Side-chain swaps in an antibody Fv modelled against a bacterial metallo-beta-lactamase domain

A lysine in a loop near the end of the target chain is the most distinctive residue of this site, with both antibody chains gathered around it. The target is a bacterial metallo-beta-lactamase domain-containing protein, possibly just one domain of it, and the binder is an antibody Fv. Every structure here is computed, and every statement about binding comes from a prediction of the interface, with nothing measured.

Target sequence: MLSIKPIKALSDNYIWLVTTNEGSIVIDPGESKQIIDLVKSNEIDLEGILITHHHYDHTNGIEEILKYKKVEVFGPKK

Starting Fv: VH: EVQLVESGGGLVQPGGSLRLSCEASEITLRKYLMNWVRQAPGKGLEWVSIIYRRGQTNYADSVKGRFTISRDNSKNTMYLQMNSLRAEDTAVYYCARDDDYPGIKFWGQGTLVTVSS VL: QSVLTQPPSVSAAPGQKVTISCSGSSSNIEDNDVSWYQQLPGTAPKLLIYDDDKRLSGIPDRFSGSKSGTSATLGITGLQTGDEADYYCGTFLVKLRKYVFGGGTKLTVL

The predicted pose of the binder on its target:
Amino acid sequence: MLSIKPIKALSDNYIWLVTTNEGSIVIDPGESKQIIDLVKSNEIDLEGILITHHHYDHTNGIEEILKYKKVEVFGPKK
Amino acid sequence: EVQLVESGGGLVQPGGSLRLSCEASEITLRKYLMNWVRQAPGKGLEWVSIIYRRGQTNYADSVKGRFTISRDNSKNTMYLQMNSLRAEDTAVYYCARDDDYPGIKFWGQGTLVTVSS
Amino acid sequence: QSVLTQPPSVSAAPGQKVTISCSGSSSNIEDNDVSWYQQLPGTAPKLLIYDDDKRLSGIPDRFSGSKSGTSATLGITGLQTGDEADYYCGTFLVKLRKYVFGGGTKLTVL
Repeated sequence: MLSIKPIKALSDNYIWLVTTNEGSIVIDPGESKQIIDLVKSNEIDLEGILITHHHYDHTNGIEEILKYKKVEVFGPKK
Repeated sequence: EVQLVESGGGLVQPGGSLRLSCEASEITLRKYLMNWVRQAPGKGLEWVSIIYRRGQTNYADSVKGRFTISRDNSKNTMYLQMNSLRAEDTAVYYCARDDDYPGIKFWGQGTLVTVSS
Repeated sequence: QSVLTQPPSVSAAPGQKVTISCSGSSSNIEDNDVSWYQQLPGTAPKLLIYDDDKRLSGIPDRFSGSKSGTSATLGITGLQTGDEADYYCGTFLVKLRKYVFGGGTKLTVL
């Protein structure tokens, strides 16, 4: 029941999509469009966002996703 | 149709406590973000608190440390525990369902809390 | 004091047009989506406009929203006496995970 898929971002970084039977978490979304499209089409049930870096080169996507769907954001303690 | 029904309002003295309840029909509350929004008599809307589907919460600065939002999924009910009440907490308290994309689409009819000596 | 500033009142005759402004900052109005709510006397608020300019299903097209920089505007044309209400702008501050509302505008239809 665990799926881990890469989504190639325009910034040449990968956005990682982790899916379980309880929904999907995106990791370090540097951009939002592909994630938002998947949510709109009901291909994923977005449950949260995981941030793995102190300095968020990937933060632009987080704000856009959260404008569309308010999910919990998890990350390293600063 | 979706209905949100608040209860538990009433008259309480300053420093007292109340617990508000919000029961939902025709929806499962755990699937939504839920908010409390209050309105003092003759005044505007003031956001109070939010609870996320997985239980993260946030509060307005004016109530932080005194109010606690919670949800009991087995009863399909959201709560607002209000402690150390002050006169400025006097308001109608609305339970509100947050439909992420369009925002706060569904509102209850409110329950009045009066904090007075 | 609300961080989103609205005029306290506006008025116009039936059939006329009004606009209601909501002034804020880059951290609220500019950076986040703006919604507008109608509150008829004695009732709960009702969502009219979301995402700055989108009408909720069932809202007449004489209600419109727009945003420019740090200011948002609700437009109402063809005013009817039933439009007499309080109107609030609001936004969810994504970075702070909280809602803020404007102070409200009372619309009187004369």

Numbering runs sequentially along each chain and follows no antibody scheme. Binder residues carry VH or VL, and residues without a chain label belong to the target. The central lysine, Lys70, starts out packed against VH Leu33, VH Tyr52 and VL Phe92 and salt-bridged to VH Asp98. On one side, a helix presents Glu63, Leu66, Lys67 and Tyr68, mainly to VL. On the other, the loop residues Glu22, Glu47 and Glu72 face CDR-H2. Each variant is built on the current lead, initially the starting Fv, and compared with it.

VH D100K changes a CDR-H3 aspartate that packs against Lys69 and hydrogen bonds with Lys70, both through its own backbone and to the target's. The variant's predicted affinity sinks below that of the current lead. The new lysine touches Val39 and Lys69, but both bonds to Lys70 disappear, and new CDR-H1 and CDR-H2 contacts do not compensate. A positive side chain probably suits neither the backbone it faces nor the two neighboring lysines.

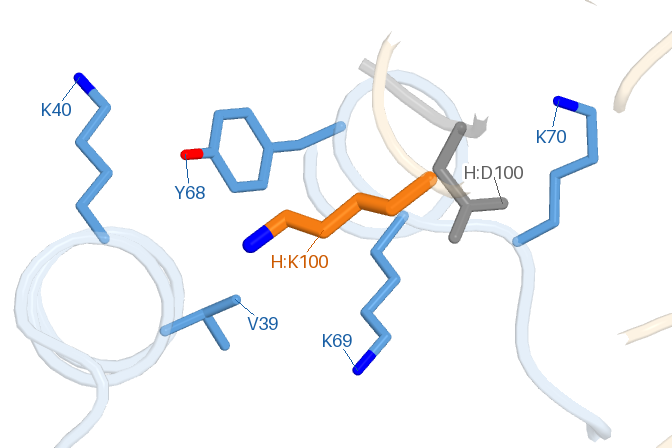
VH D100K near Val39, Lys69 and Lys70, with the old side chain gray, the new one orange and target residues blue. Each close-up shows one of several predicted models, with close polar atoms joined by dashes; the description keeps to bonds found in a majority of the models.

VH Y52H/G55E alters CDR-H2, where the tyrosine lies against Lys70, Val71 and Glu72 and the glycine backbone hydrogen bonds to Glu72. Think of the pair as a predicted downgrade to binding. The model finds no reliable placement for the Fv. A smaller ring may cover Lys70 less well, and the added glutamate may repel Glu72, but the two effects cannot be separated.

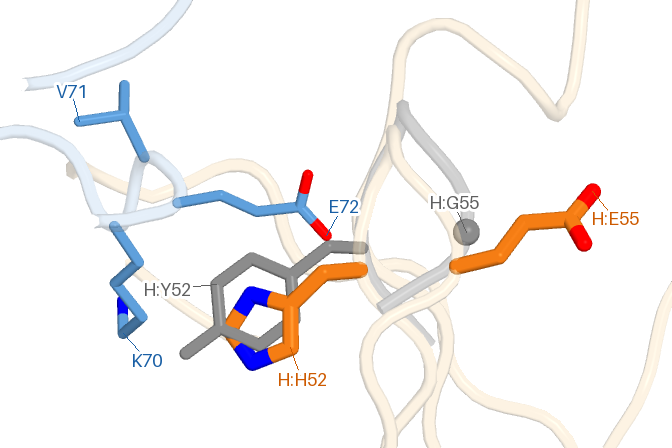
VH Y52H/G55E beside Lys70, Val71 and Glu72.

VH I104L/VL D31R combines a CDR-H3 position that has no stable target contact with a CDR-L1 aspartate whose backbone bonds to Lys67. With these swaps, predicted binding comes out stronger, and the variant becomes the current lead. VL Arg31 keeps the backbone bond and adds a salt bridge to Glu63, which VL Val94 now also touches, while VH Leu104 stays out of contact. Replacing a negative charge with a positive one near Glu63 is a plausible explanation, although neither swap is tested alone.

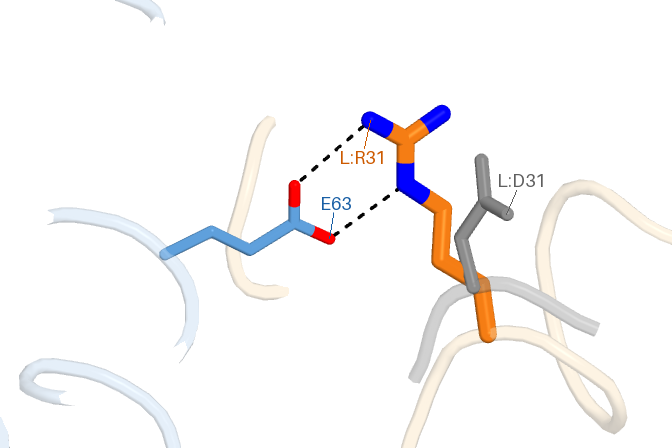
VL D31R and Glu63.

VL D33I replaces a CDR-L1 aspartate that only grazes Lys67. Against the target, it makes for a better predicted binder and is carried forward. The isoleucine packs against Lys67 and Tyr68, whose hydrocarbon stem and aromatic ring probably suit a nonpolar partner. The wider interface shifts too: VL Asp51 and VH Tyr101 engage Lys40, and VH Gln56 hydrogen bonds to Glu72, while VH Tyr52 and VH Arg54 give up some contacts around Val71 and Glu72.

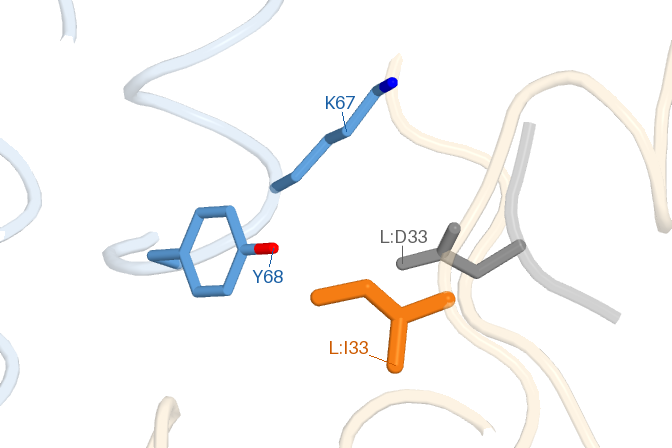
VL D33I beside Lys67 and Tyr68.

VH L33K/D100E/VL D51F changes the leucine against Lys70, the aspartate that holds the Lys70 backbone, and a CDR-L2 aspartate that pairs with Lys40 and hydrogen bonds to Tyr68. The variant's predicted affinity falls far below that of the current lead. No dependable complex emerges. A positive charge beside Lys70 and the removal of the Lys40 partner are both plausible causes.

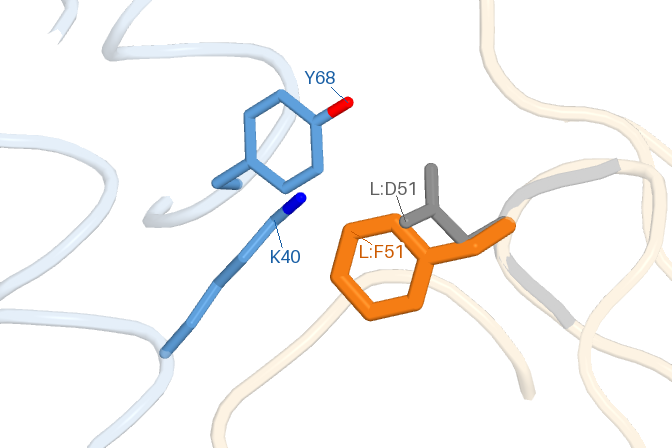
VL D51F near Lys40 and Tyr68, with the variant laid onto the earlier design's pose.

VL F92V shrinks the CDR-L3 phenylalanine that rests against Lys70. Think of this swap as a large downgrade to predicted binding. The Fv no longer docks with any confidence. Because the swap stands alone, the loss traces to this position, where valine is probably too short to replace the broad ring along the lysine side chain.

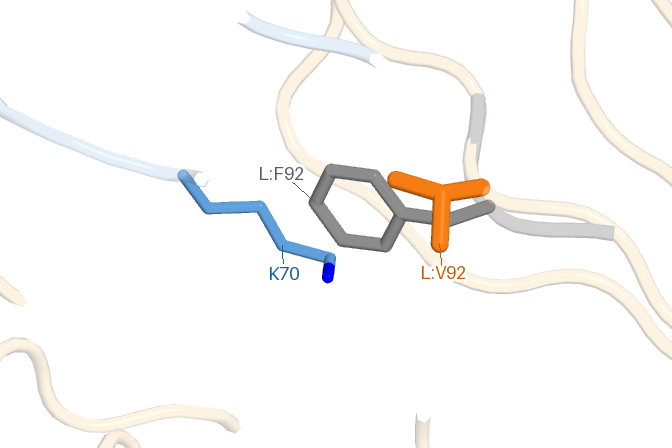
VL F92V beside Lys70.

VH P102I/VL K54E/K95R changes two residues without lasting target contacts, in CDR-H3 and CDR-L2, plus a CDR-L3 lysine that in the current lead only packs against Glu63. With this set, modelled binding comes out stronger, and all three swaps enter the current lead. VL Arg95 forms a salt bridge with Glu63, and the VH Asp100 backbone regains a bond to Lys70 that had lapsed. Arginine's broad charged group is well suited to a carboxylate, but the other two swaps, though still out of contact, may contribute indirectly.

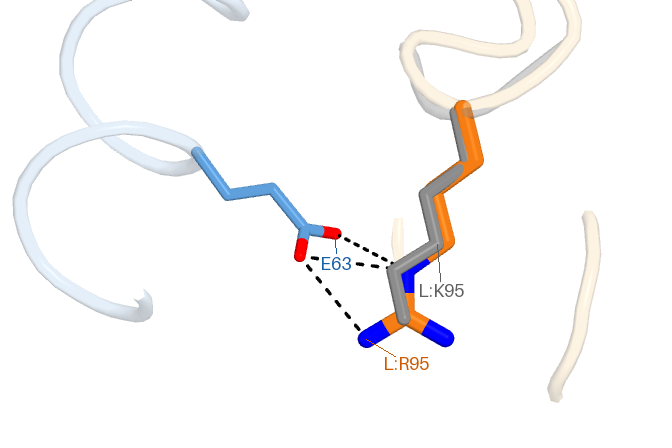
VL K95R and Glu63.

VH D98W/VL D51N replaces the aspartates that form salt bridges with Lys70 and Lys40, respectively, the second of which also contacts Tyr68. Against the target, the pair makes for a far worse predicted binder. The model cannot settle on a bound arrangement. Two lysines lose their countercharges at once, and tryptophan may also crowd Lys70, so the share of each swap is unknown.

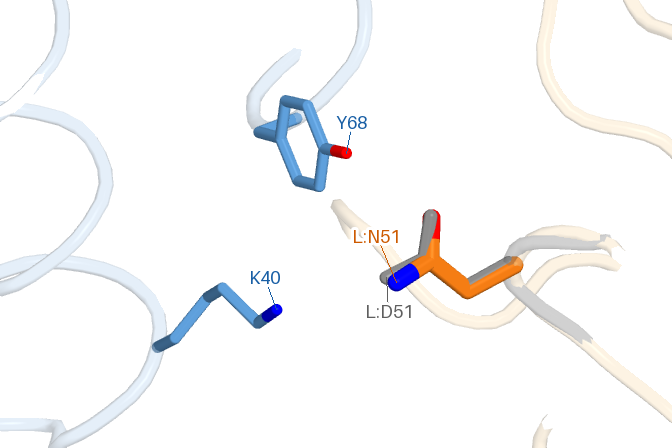
VL D51N near Lys40 and Tyr68, with the variant laid onto the earlier design's pose.

VH L33Y/VL I33E/Y99I alters the leucine against Lys70, the isoleucine against Lys67 and Tyr68, and a CDR-L3 tyrosine that hydrogen bonds to Lys70. The variant's computed affinity drops far below that of the current lead. There is no trustworthy complex to inspect. The larger ring may not fit beside Lys70, and glutamate puts an acid back where isoleucine was favored over aspartate, but no single swap can be blamed.

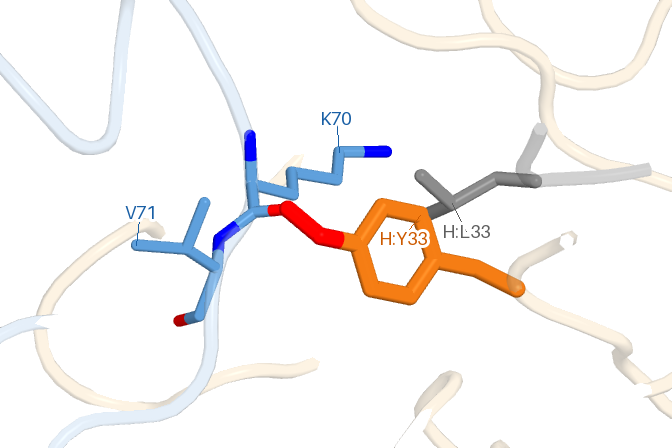
VH L33Y beside Lys70 and Val71.

VH R53W/R54K/Y101G changes three contacts. VH Arg53 bonds to the Lys70 backbone despite lying near the like-charged Lys69, VH Arg54 pairs with Glu47, and VH Tyr101 packs against Lys40 and Tyr68 while sharing a backbone-to-backbone bond with the latter. Think of the set as a large predicted downgrade. The tryptophan rests on Glu47, the lysine hardly reaches Glu22, Glu47 or Glu72, and the glycine keeps only the backbone bond. VH Asp100 also releases Lys70. These combined losses probably outweigh a few recovered CDR-H2 contacts with Val71 and Glu72.

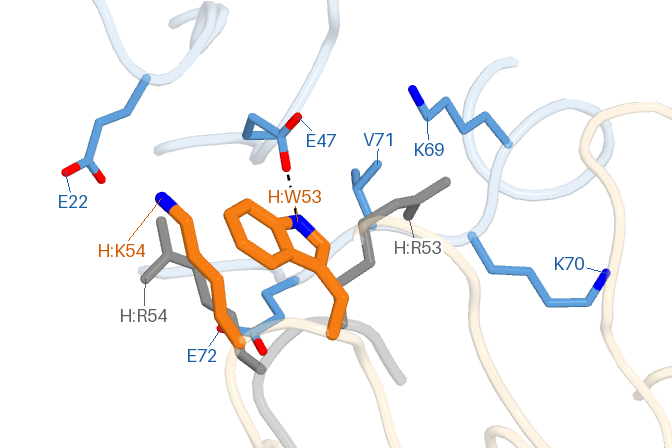
VH R53W/R54K among Glu22, Glu47, Lys69, Lys70 and Glu72.

VH R53V/D100L replaces two residues that sit by Lys69 and hydrogen bond to the Lys70 backbone. With both swaps, predicted binding comes out far weaker than for the current lead. The valine only brushes Glu47, and the leucine packs against Lys69 without bonding to Lys70. Exposed backbone needs polar partners, which likely explains why two hydrocarbon side chains serve poorly even though the repulsion from Lys69 is relieved.

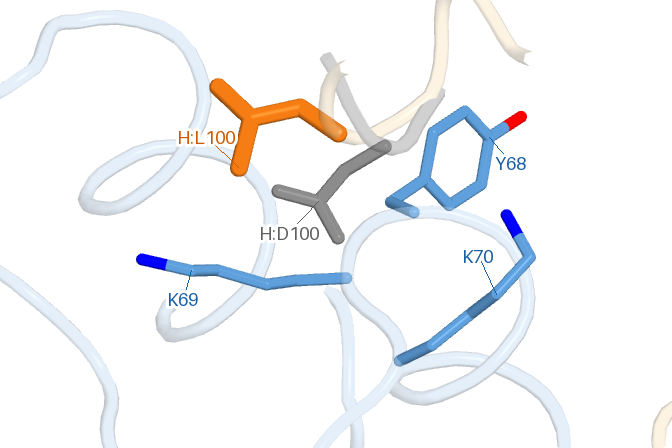
VH D100L beside Tyr68, Lys69 and Lys70.

VH D100E/VL I33R lengthens the acid that bonds to Lys70 and replaces the isoleucine packed on Lys67 and Tyr68. Against the target, this makes for a worse predicted binder. The glutamate preserves the aspartate's contacts, whereas the arginine trades packing for a hydrogen bond to the Lys67 backbone. VH Tyr101 and VL Asp51 lose Lys40, and a salt bridge between VH Lys31 and Asp45 lapses. The contacts point toward the arginine as the costlier swap, though it is not isolated.

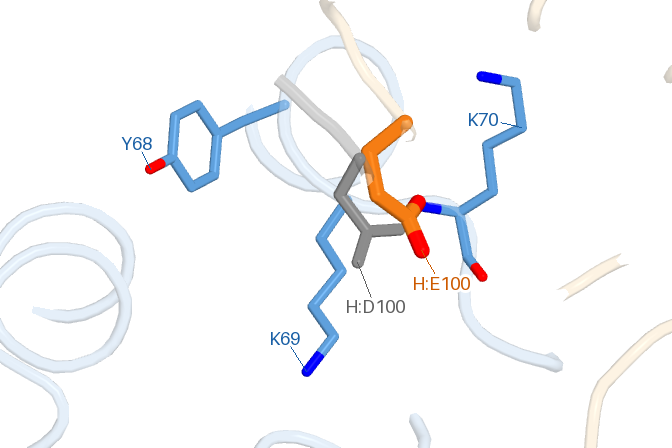
VH D100E beside Tyr68, Lys69 and Lys70.

VL Y99L removes the tyrosine that hydrogen bonds to Lys70. The variant's predicted affinity stays about level with that of the current lead, which is retained. The leucine makes no consistent target contact, so this bond appears dispensable, perhaps because Lys70 has other polar partners. This also makes VL Y99I a less likely cause of the earlier triple variant's decline.

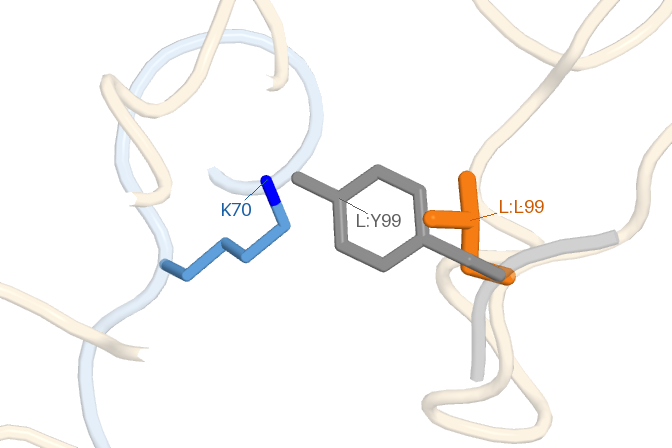
VL Y99L near Lys70.

VH K105R/VL I33L changes a CDR-H3 lysine with no regular target contact and the isoleucine against Lys67 and Tyr68. Think of the pair as neutral for predicted binding, leaving the current lead in place. The arginine stays out of contact, and the leucine packs on the same two residues, suggesting that nonpolar bulk matters more here than branching. The bridge from VH Lys31 to Asp45 disappears at no evident cost.

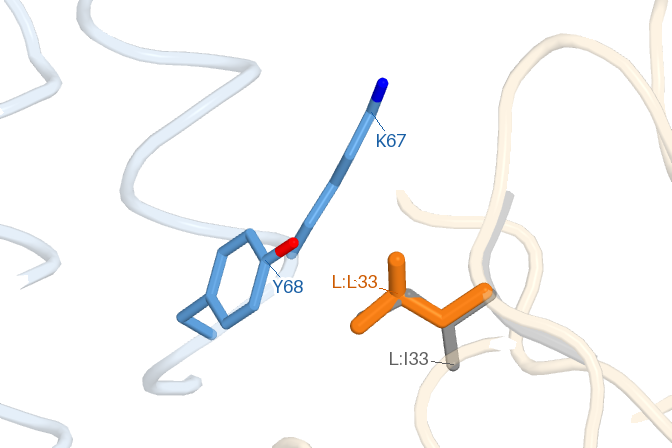
VL I33L beside Lys67 and Tyr68.

VL L96D puts an acid at a CDR-L3 position with no steady hold on the target. With this swap, computed binding comes out about equal, and it is not carried forward. The aspartate also makes no stable contact, which probably explains why so large a chemical change is tolerated.

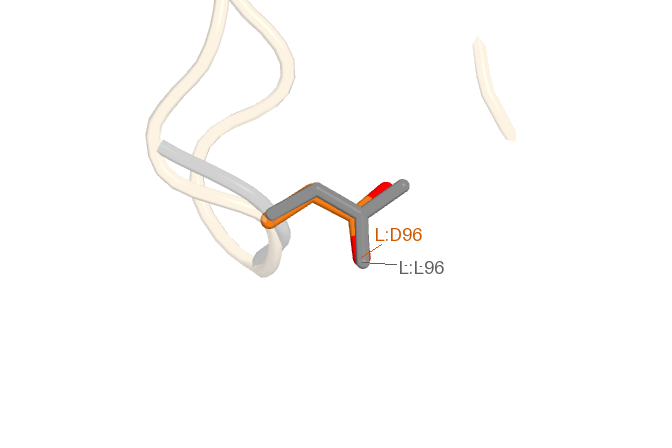
VL L96D, with no target residue close enough to be drawn.

VH R53S/Y101M/VL R31I changes the arginine bonded to the Lys70 backbone, the tyrosine against Lys40 and Tyr68, and a CDR-L1 arginine that by now retains only its backbone bond to Lys67. Against the target, the set makes for a worse predicted binder. The serine loses contact, the methionine keeps the packing but not the backbone bond to Tyr68, and the isoleucine preserves the bond to Lys67. The two lost hydrogen bonds may outweigh a new salt bridge between VH Asp100 and Lys69.

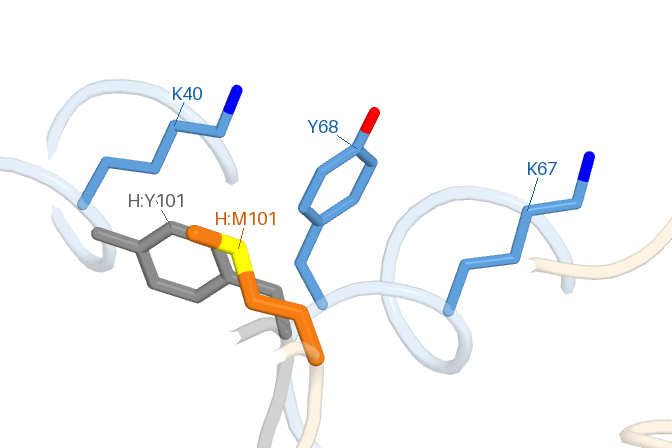
VH Y101M among Lys40, Lys67 and Tyr68.

VH L33K/Q56R/Y101V replaces the leucine against Lys70, the glutamine bonded to Glu72, and the tyrosine against Lys40 and Tyr68. The variant's predicted affinity sinks far below that of the current lead. The model offers no convincing placement. As in the other variant containing VH L33K, a positive charge beside Lys70 is a likely liability, but the accompanying swaps prevent a firm assignment.

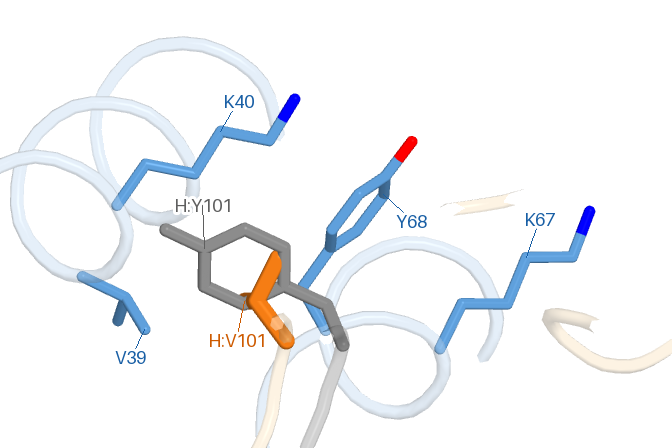
VH Y101V among Val39, Lys40, Lys67 and Tyr68.

The best design overall carries VH P102I/I104L and VL D31R/D33I/K54E/K95R. It is predicted to bind far better than the starting Fv, with moderate confidence in the modelled interface.

Final Fv: VH: EVQLVESGGGLVQPGGSLRLSCEASEITLRKYLMNWVRQAPGKGLEWVSIIYRRGQTNYADSVKGRFTISRDNSKNTMYLQMNSLRAEDTAVYYCARDDDYIGLKFWGQGTLVTVSS VL: QSVLTQPPSVSAAPGQKVTISCSGSSSNIERNIVSWYQQLPGTAPKLLIYDDDERLSGIPDRFSGSKSGTSATLGITGLQTGDEADYYCGTFLVRLRKYVFGGGTKLTVL

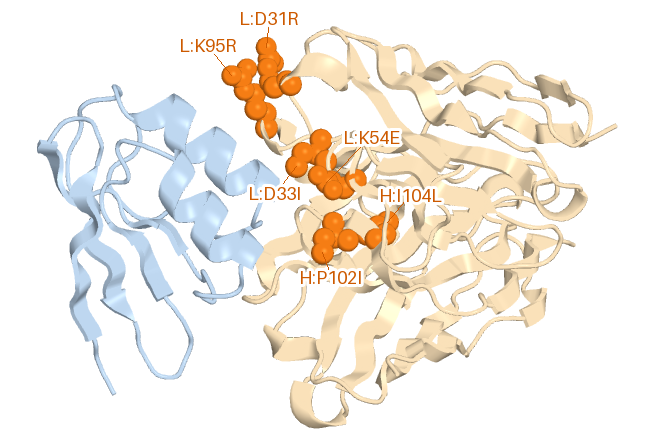
The whole final complex, with the target pale blue, the binder pale orange and side chains that differ from the start as orange spheres.

The predictions favor a binder that encloses Lys70 with nonpolar side chains and supplies a countercharge: VL Phe92, VH Leu33 and VH Tyr52 around it, and VH Asp98 paired with it. Its backbone is best met by an acid at VH 100 and by VH Arg53. Along the helix, the models prefer isoleucine or leucine at VL 33 against Lys67 and Tyr68, VH Tyr101 and VL Asp51 against Lys40 and Tyr68, and arginine at VL 95 for Glu63. VH Arg54 and VH Gln56 serve Glu47 and Glu72, while VL 96 and VL 99 tolerate the swaps tried singly there.

Single swaps give the firmest support to the ring at VL 92, the nonpolar residue at VL 33 and the acid at VH 100; the other preferences rest on contacts and combined swaps. The predictions argue against shrinking VL Phe92, placing lysine at VH 33 or VH 100, putting a charge at VL 33, and removing the acids or hydrogen-bond partners that meet Lys40 and the Lys70 backbone.